Side-chain swaps in a minibinder against an Mrr domain-containing protein

The starting design was a 93-residue minibinder that laid two helices against a mostly helical face of its target, a type IV restriction endonuclease Mrr domain-containing protein from candidate-phyla bacteria. All structures here were computer models, and all effects on binding were predicted from them rather than measured.

Target sequence: MQKVLSEREVRRAIRQWLFRNGWGRNCIEKETREQGVDMQVCHNRYSRYFLIETKGESSSASAKSQRETAFVYSLGQIITRMNVGKARYYYGLGLPASSASIAVRRIPWQVAKKLLLYVFSVDAKGKVKQFRWQDMKLAQSKKPTISLSK

Starting design: SKASKFIFNFVMKALKLIVKLNEDDDDLMLIMVKFVSKVVLDTIKEAKSIKEQRKVFKKHFKKHAKEYKKIYGDEVKKNIKGLEKILNSLPDN

Predicted complex (target, then binder):
């Protein structure tokens, strides 16, 4: 049985994770969809915002092609939304676990650190893992100590 | 729209170069990452097939390179030159 996570399922799982982790209870979200960002939430306590682009799995093509396509497209979308200005924004890629593993291994951790870019992995059961630049650094080291994929 | 292997390989190499060239300049690093993203997204939006993505990518690269040199002057020239070298070398990778 092939499980295909829709973008809606990925987004829903990440929204639930964010609520459990201190985001989204005290935000006005009216303008998010007009800006082309799939999700914008604010922190419950601080003036911080999380902008997240999400992608689901495609039912077509090889699994590898699907993972690379989802990763590259979502990366381009979130990066174009980044603003160096005064805004206190955090950025996220919400991806199925297979595409998320590519992002964690291939986005240079220095880019993720400087741009405040996070990867949210959603597995077939809807479990969410958040990867920070530190986790990416570990995954990209010459002496791997922890498997971050699968 | 799908992203070709050409675009994927370009992005991976470009991000590494941008980090190397701009490790001490967060503003310039972001400027150049946005340059790459604009070229990618414009290409994916315009190209009608995977086959034409390389041609369309080169068009948008040239357009945005001219615009960025106009806006930022000499600060972006080294980055753009390095990215252009990646662009021209990809059939070999």
């Amino acid at each position: 049985m092939q499980k295909v996570l829709s973008e809606r399922e990925v987004r829903r799982a990440i929204r639930q994770w964010l609520f459990r982790n201190g985001w989204g209870r005290n935000c006005i979200e009216k303008e998010t969809r007009e800006q082309g960002v799939d999700m914008q939430v604010c922190h419950n306590r601080y003036s911080r915002y999380f902008l997240i682009e999400t992608k689901g799995e495609s039912s077509s093509a090889s699994a590898k092609s699907q993972r690379e396509t989802a990763f590259v497209y979502s990366l381009g979308q979130i990066i174009t939304r980044m603003n160096v200005g005064k805004a206190r924004y955090y950025y996220g890629l919400g991806l199925p676990a297979s595409s998320a593993s590519i992002a964690v291994r291939r986005i240079p951790w220095q880019v993720a650190k400087k741009l405040l870019l996070y990867v949210f992995s959603v597995d077939a059961k809807g479990k969410v893992k958040q990867f920070r630049w530190q986790d990416m650094k570990l995954a990209q080291s010459k002496k791997p100590t922890i498997s971050l994929s699968k | 729209s799908k992203a070709s292997k050409f675009i994927f390989n370009f992005v991976m190499k470009a991000l590494k170069l941008i980090v190397k060239l701009n490790e001490d300049d967060d503003d310039l690093m972001l400027i150049m990452v946005k340059f790459v993203s604009k070229v990618v997204l414009d290409t994916i939006k315009e190209a009608k097939s995977i086959k034409e993505q390389r041609k369309v990518f080169k068009k948008h690269f040239k357009k945005h390179a001219k615009e960025y040199k106009k806006i930022y002057g000499d600060e972006v020239k080294k980055n753009i030159k390095g990215l252009e070298k990646i662009l021209n070398s990809l059939p070999d990778n």

On the binder's first helix, Phe8 and Met12 gathered around target Phe71 and Arg106, while Leu15 met target Pro108. The second helix ran from a salt bridge between binder Asp26 and target Lys114, past target Met82 and Ile79, to target Tyr73. Each variant was compared with the working design, the best one up to that point.

The first swap, V33I, enlarged a second-helix valine that rested on target Ile79. Predicted binding was essentially unchanged, and valine stayed. Isoleucine touched the same residue, so its extra carbon apparently found little to do.

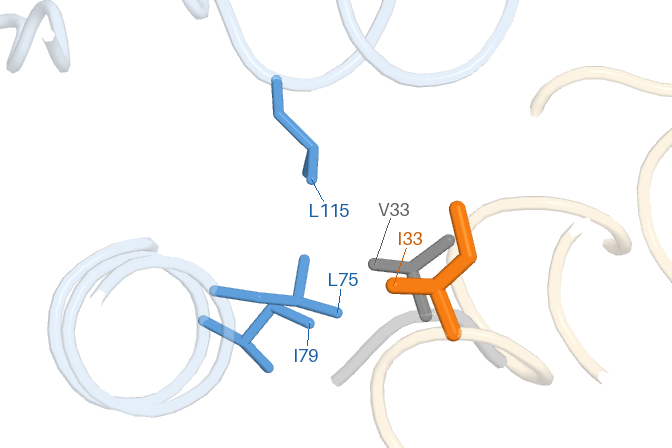
V33I with target Leu75, Ile79 and Leu115, showing the old side chain in gray, the new one in orange and target residues in blue. These views use one predicted model apiece and draw its polar contacts as dashes; the discussion ignores those that don't recur across predictions.

Farther along that helix, L41F replaced a leucine seated against target Tyr73, Gly76, Gln77 and Thr80. The variant had weaker predicted binding and was dropped. It could not be placed reliably on the target, so crowding by the larger ring was only a possible explanation.

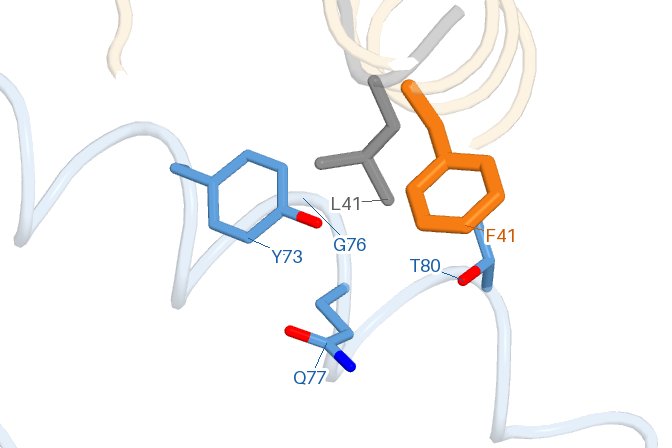
L41F with target Tyr73, Gly76, Gln77 and Thr80.

In the binder's N-terminal loop, A3I changed an alanine that touched only target Val72. Predicted binding became far stronger, and the swap entered the working design. Isoleucine kept that contact, leaned on target Thr69 and formed a backbone hydrogen bond to it. The larger nonpolar side chain probably buried more surface and helped settle the loop.

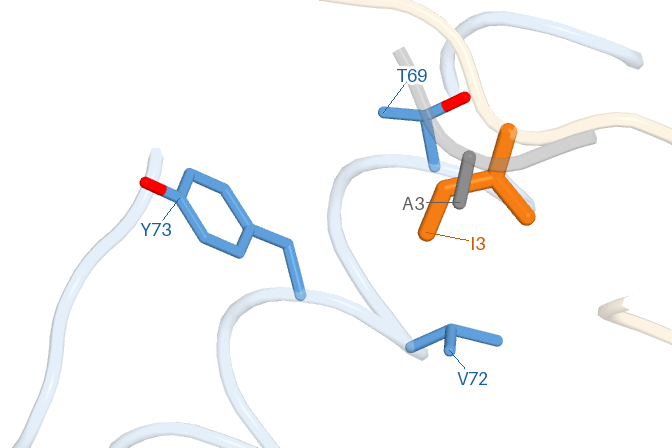
A3I with target Thr69, Val72 and Tyr73.

I3L then exchanged this isoleucine, with its hold on target Thr69 and Val72, for its isomer. This weakened predicted binding, so Ile3 remained. Leucine made no consistent target contact, and a distant backbone hydrogen bond from binder Glu23 to target Lys114 also disappeared. Shape seemed to matter beyond hydrophobicity, since isoleucine branches next to the backbone and leucine one carbon farther out.

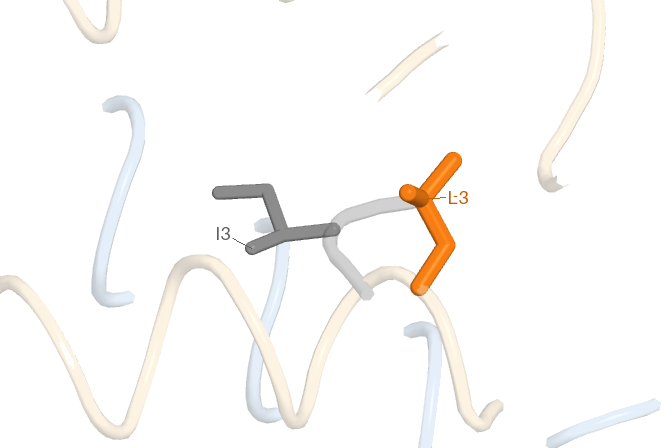
I3L with the previous binder overlaid on the new pose, and no target residue near enough to draw.

F8K put lysine in place of the first-helix ring that lay among target Glu68, Phe71, Val72, Ile102 and Arg106. Binding was predicted to be far weaker, and Phe8 was retained. The modelled placement was too uncertain to read contacts from, but a flexible, charged chain was probably a poor substitute in this largely nonpolar patch.

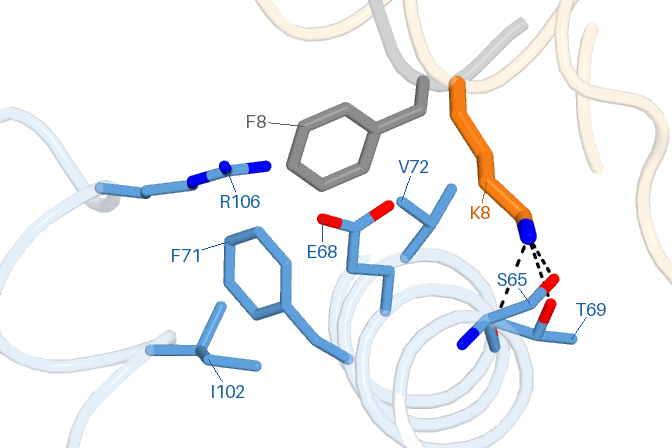
F8K with target residues including Glu68, Phe71, Val72, Ile102 and Arg106.

On the second helix, K38F replaced a lysine that had no lasting contact with the target. Predicted binding was stronger, and Phe38 joined Ile3 in the working design. The ring lay against target Thr80, which binder Lys34 now touched too. The gain likely came from covering more of the threonine, whose methyl group offers nonpolar surface.

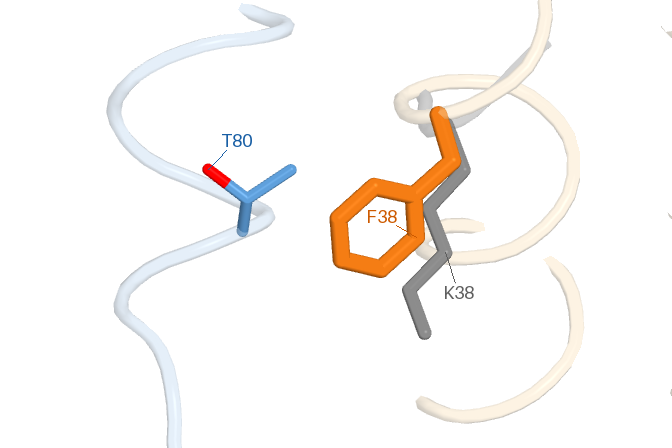
K38F with target Thr80.

F8N returned to the binder ring beside target Phe71, Val72 and Ile102, this time with a small, neutral amide. The result was far weaker predicted binding, and the swap was discarded. No dependable pose emerged. Because asparagine is uncharged, the loss suggested that the missing ring mattered, and that lysine's charge had not been the whole problem.

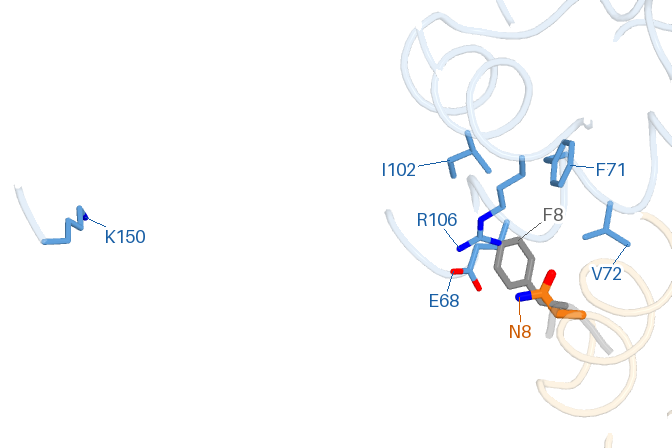
F8N with target residues including Glu68, Phe71, Val72, Ile102 and Arg106.

Late in the first helix, V19N altered a valine that by then touched target Pro108 and Gln110. Predicted binding held about level, so the working design kept valine. Asparagine preserved both contacts, reached target Val111 and hydrogen-bonded to Gln110. Binder Asn22 also gained a backbone hydrogen bond to target Lys114, and binder Met29 met target Leu115. The cost of pulling polar groups out of water may have offset these additions.

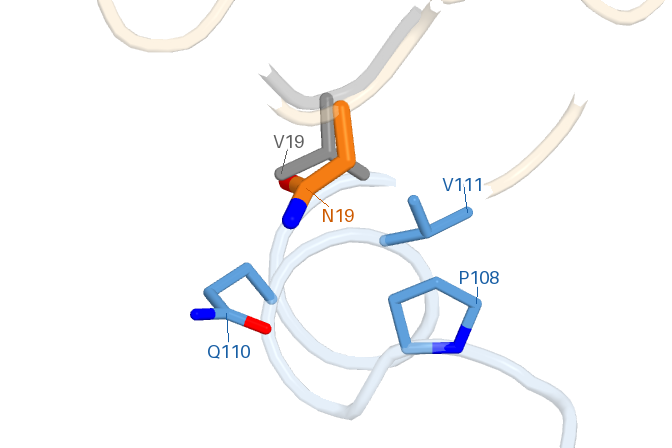
V19N with target Pro108, Gln110 and Val111.

S37E changed a serine in the middle of the second helix that sat against target Gly76 and Ile79. Predicted binding weakened sharply, and serine stayed. Glutamate touched both residues plus target Leu75, while binder Glu23 lost its backbone hydrogen bond to target Lys114. The swap probably forced a bulky, charged group into a tight nonpolar spot with no partner for it.

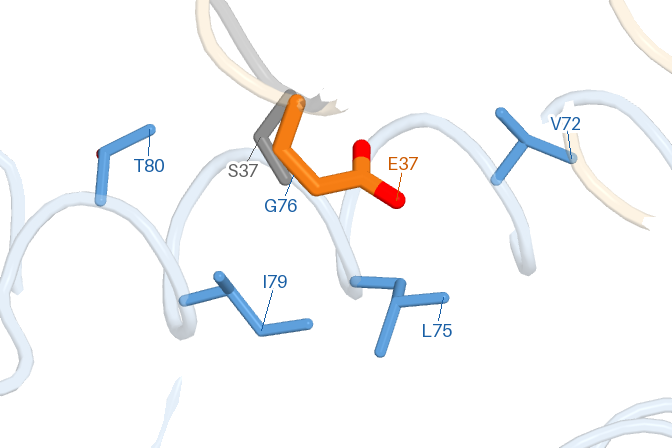
S37E with target Val72, Leu75, Gly76, Ile79 and Thr80.

L15V shortened the first-helix leucine that rested on target Pro108. With far weaker predicted binding, this variant was set aside. Valine still touched Pro108, so the contacts alone did not explain the drop, though a shorter side chain may have fitted more loosely.

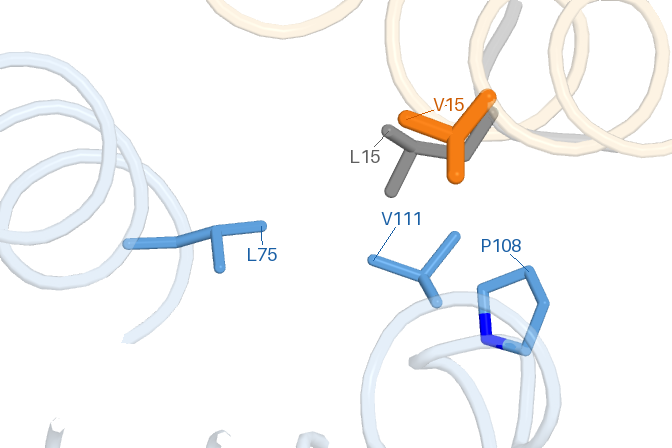
L15V with target Leu75, Pro108 and Val111.

F38A removed the binder ring that covered target Thr80. Predicted binding came out far weaker, and Phe38 was kept. Alanine had no stable target contact, and binder Lys34 left Thr80 while gaining a hydrogen bond to the backbone of target Ile79. Together with K38F, this suggested that the ring itself was useful, beyond any benefit of removing lysine.

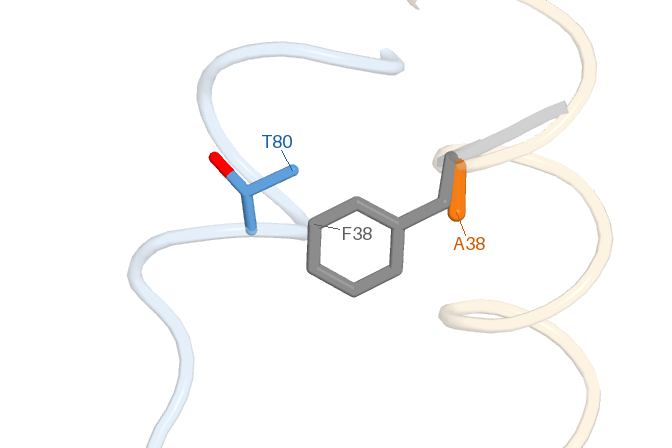
F38A with target Thr80.

F8D placed aspartate where the binder's phenylalanine met target Glu68, Phe71, Val72, Ile102 and Arg106. Predicted binding was much weaker, leaving the working design unchanged. Again the pose was uncertain. Positive, neutral and negative replacements had all fared badly, which pointed to the loss of a large nonpolar surface as the shared cause.

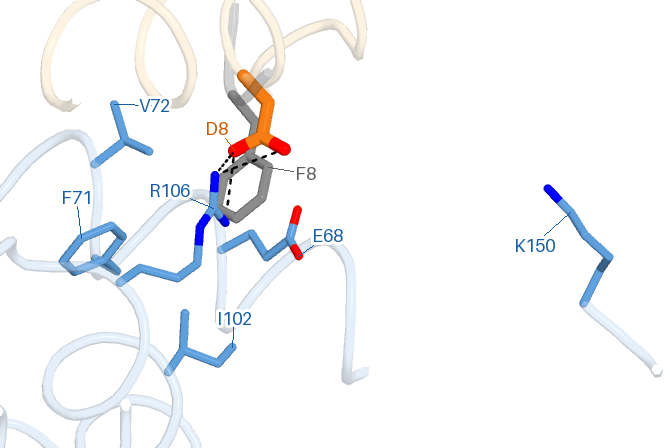
F8D with target residues including Glu68, Phe71, Val72, Ile102 and Arg106.

L41F was tried again, now alongside Ile3 and Phe38, with the binder's leucine still against target Tyr73, Gly76, Gln77 and Thr80. Here predicted binding was far weaker, and leucine remained. Phenylalanine touched the same residues, but binder Lys34 no longer packed against target Met82, nor binder Ser37 against target Ile79. The ring may have propped the helix away from the target, which would also fit the earlier L41F result.

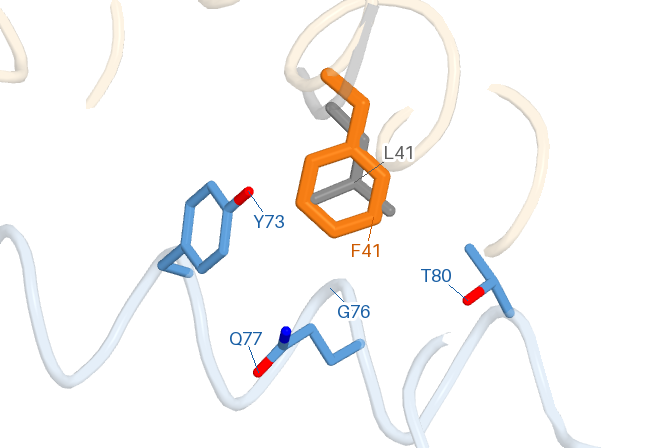
L41F with target Tyr73, Gly76, Gln77 and Thr80.

V33L revisited the second-helix valine lying on target Ile79. This strengthened predicted binding, and the swap was carried forward. Leucine spanned target Ile79 and Val111, although binder Lys34 stopped packing against target Met82. Its more distant branch apparently reached surface that neither valine nor, in the starting design, isoleucine had touched.

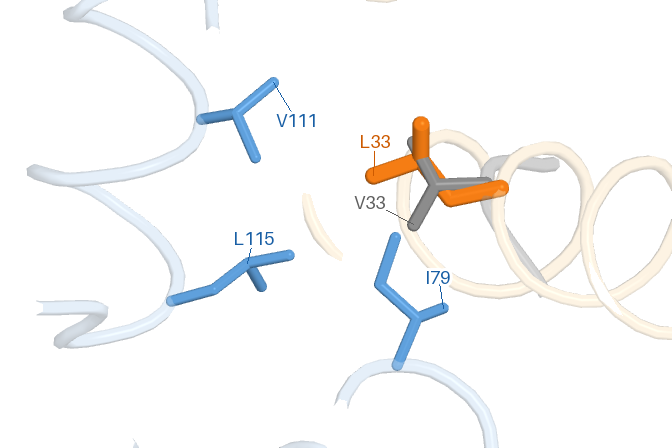
V33L with target Ile79, Val111 and Leu115.

Back in the N-terminal loop, K2Y replaced a lysine that only grazed target Ser65 and Thr69. Predicted binding stayed about the same, and lysine was retained. Tyrosine hydrogen-bonded to target Ser58 and Ser60 and lay against Ser60, Gln66 and Thr69. These mostly polar contacts may simply have replaced similar ones with water.

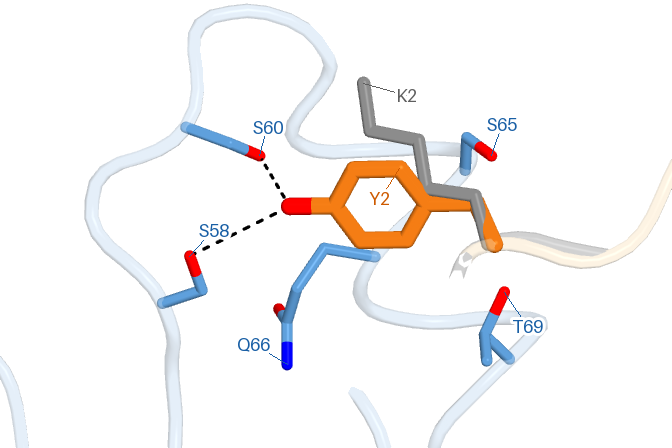
K2Y with target Ser58, Ser60, Ser65, Gln66 and Thr69.

The best design overall carried A3I, K38F and V33L. Its interface was modelled with confidence, and its predicted binding was far stronger than that of the starting design.

Final design: SKISKFIFNFVMKALKLIVKLNEDDDDLMLIMLKFVSFVVLDTIKEAKSIKEQRKVFKKHFKKHAKEYKKIYGDEVKKNIKGLEKILNSLPDN

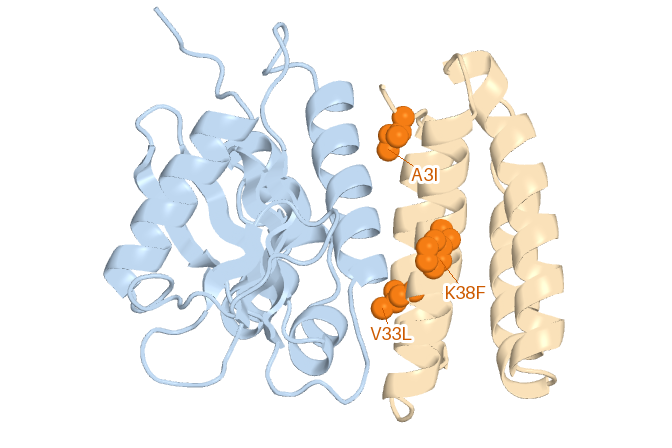
The final complex, with the target in pale blue, the binder in pale orange and the side chains changed by A3I, V33L and K38F as orange spheres.

Against this target, the predictions favored nonpolar side chains of closely matched shape. At one end of the binder's chain, that meant isoleucine at position 3 against target Thr69 and Val72, phenylalanine at 8 against target Phe71, Val72 and Ile102, and leucine at 15 on target Pro108. Along the second helix, they favored leucine at 33 spanning target Ile79 and Val111, a small serine at 37 opposite target Gly76, phenylalanine at 38 over target Thr80, and leucine at 41 beside target Tyr73. They argued against polar or charged residues at binder position 8, glutamate at 37, shorter side chains at 15 or 38, leucine at 3 and phenylalanine at 41. Extra hydrogen bonds from positions 2 and 19 brought no clear predicted gain.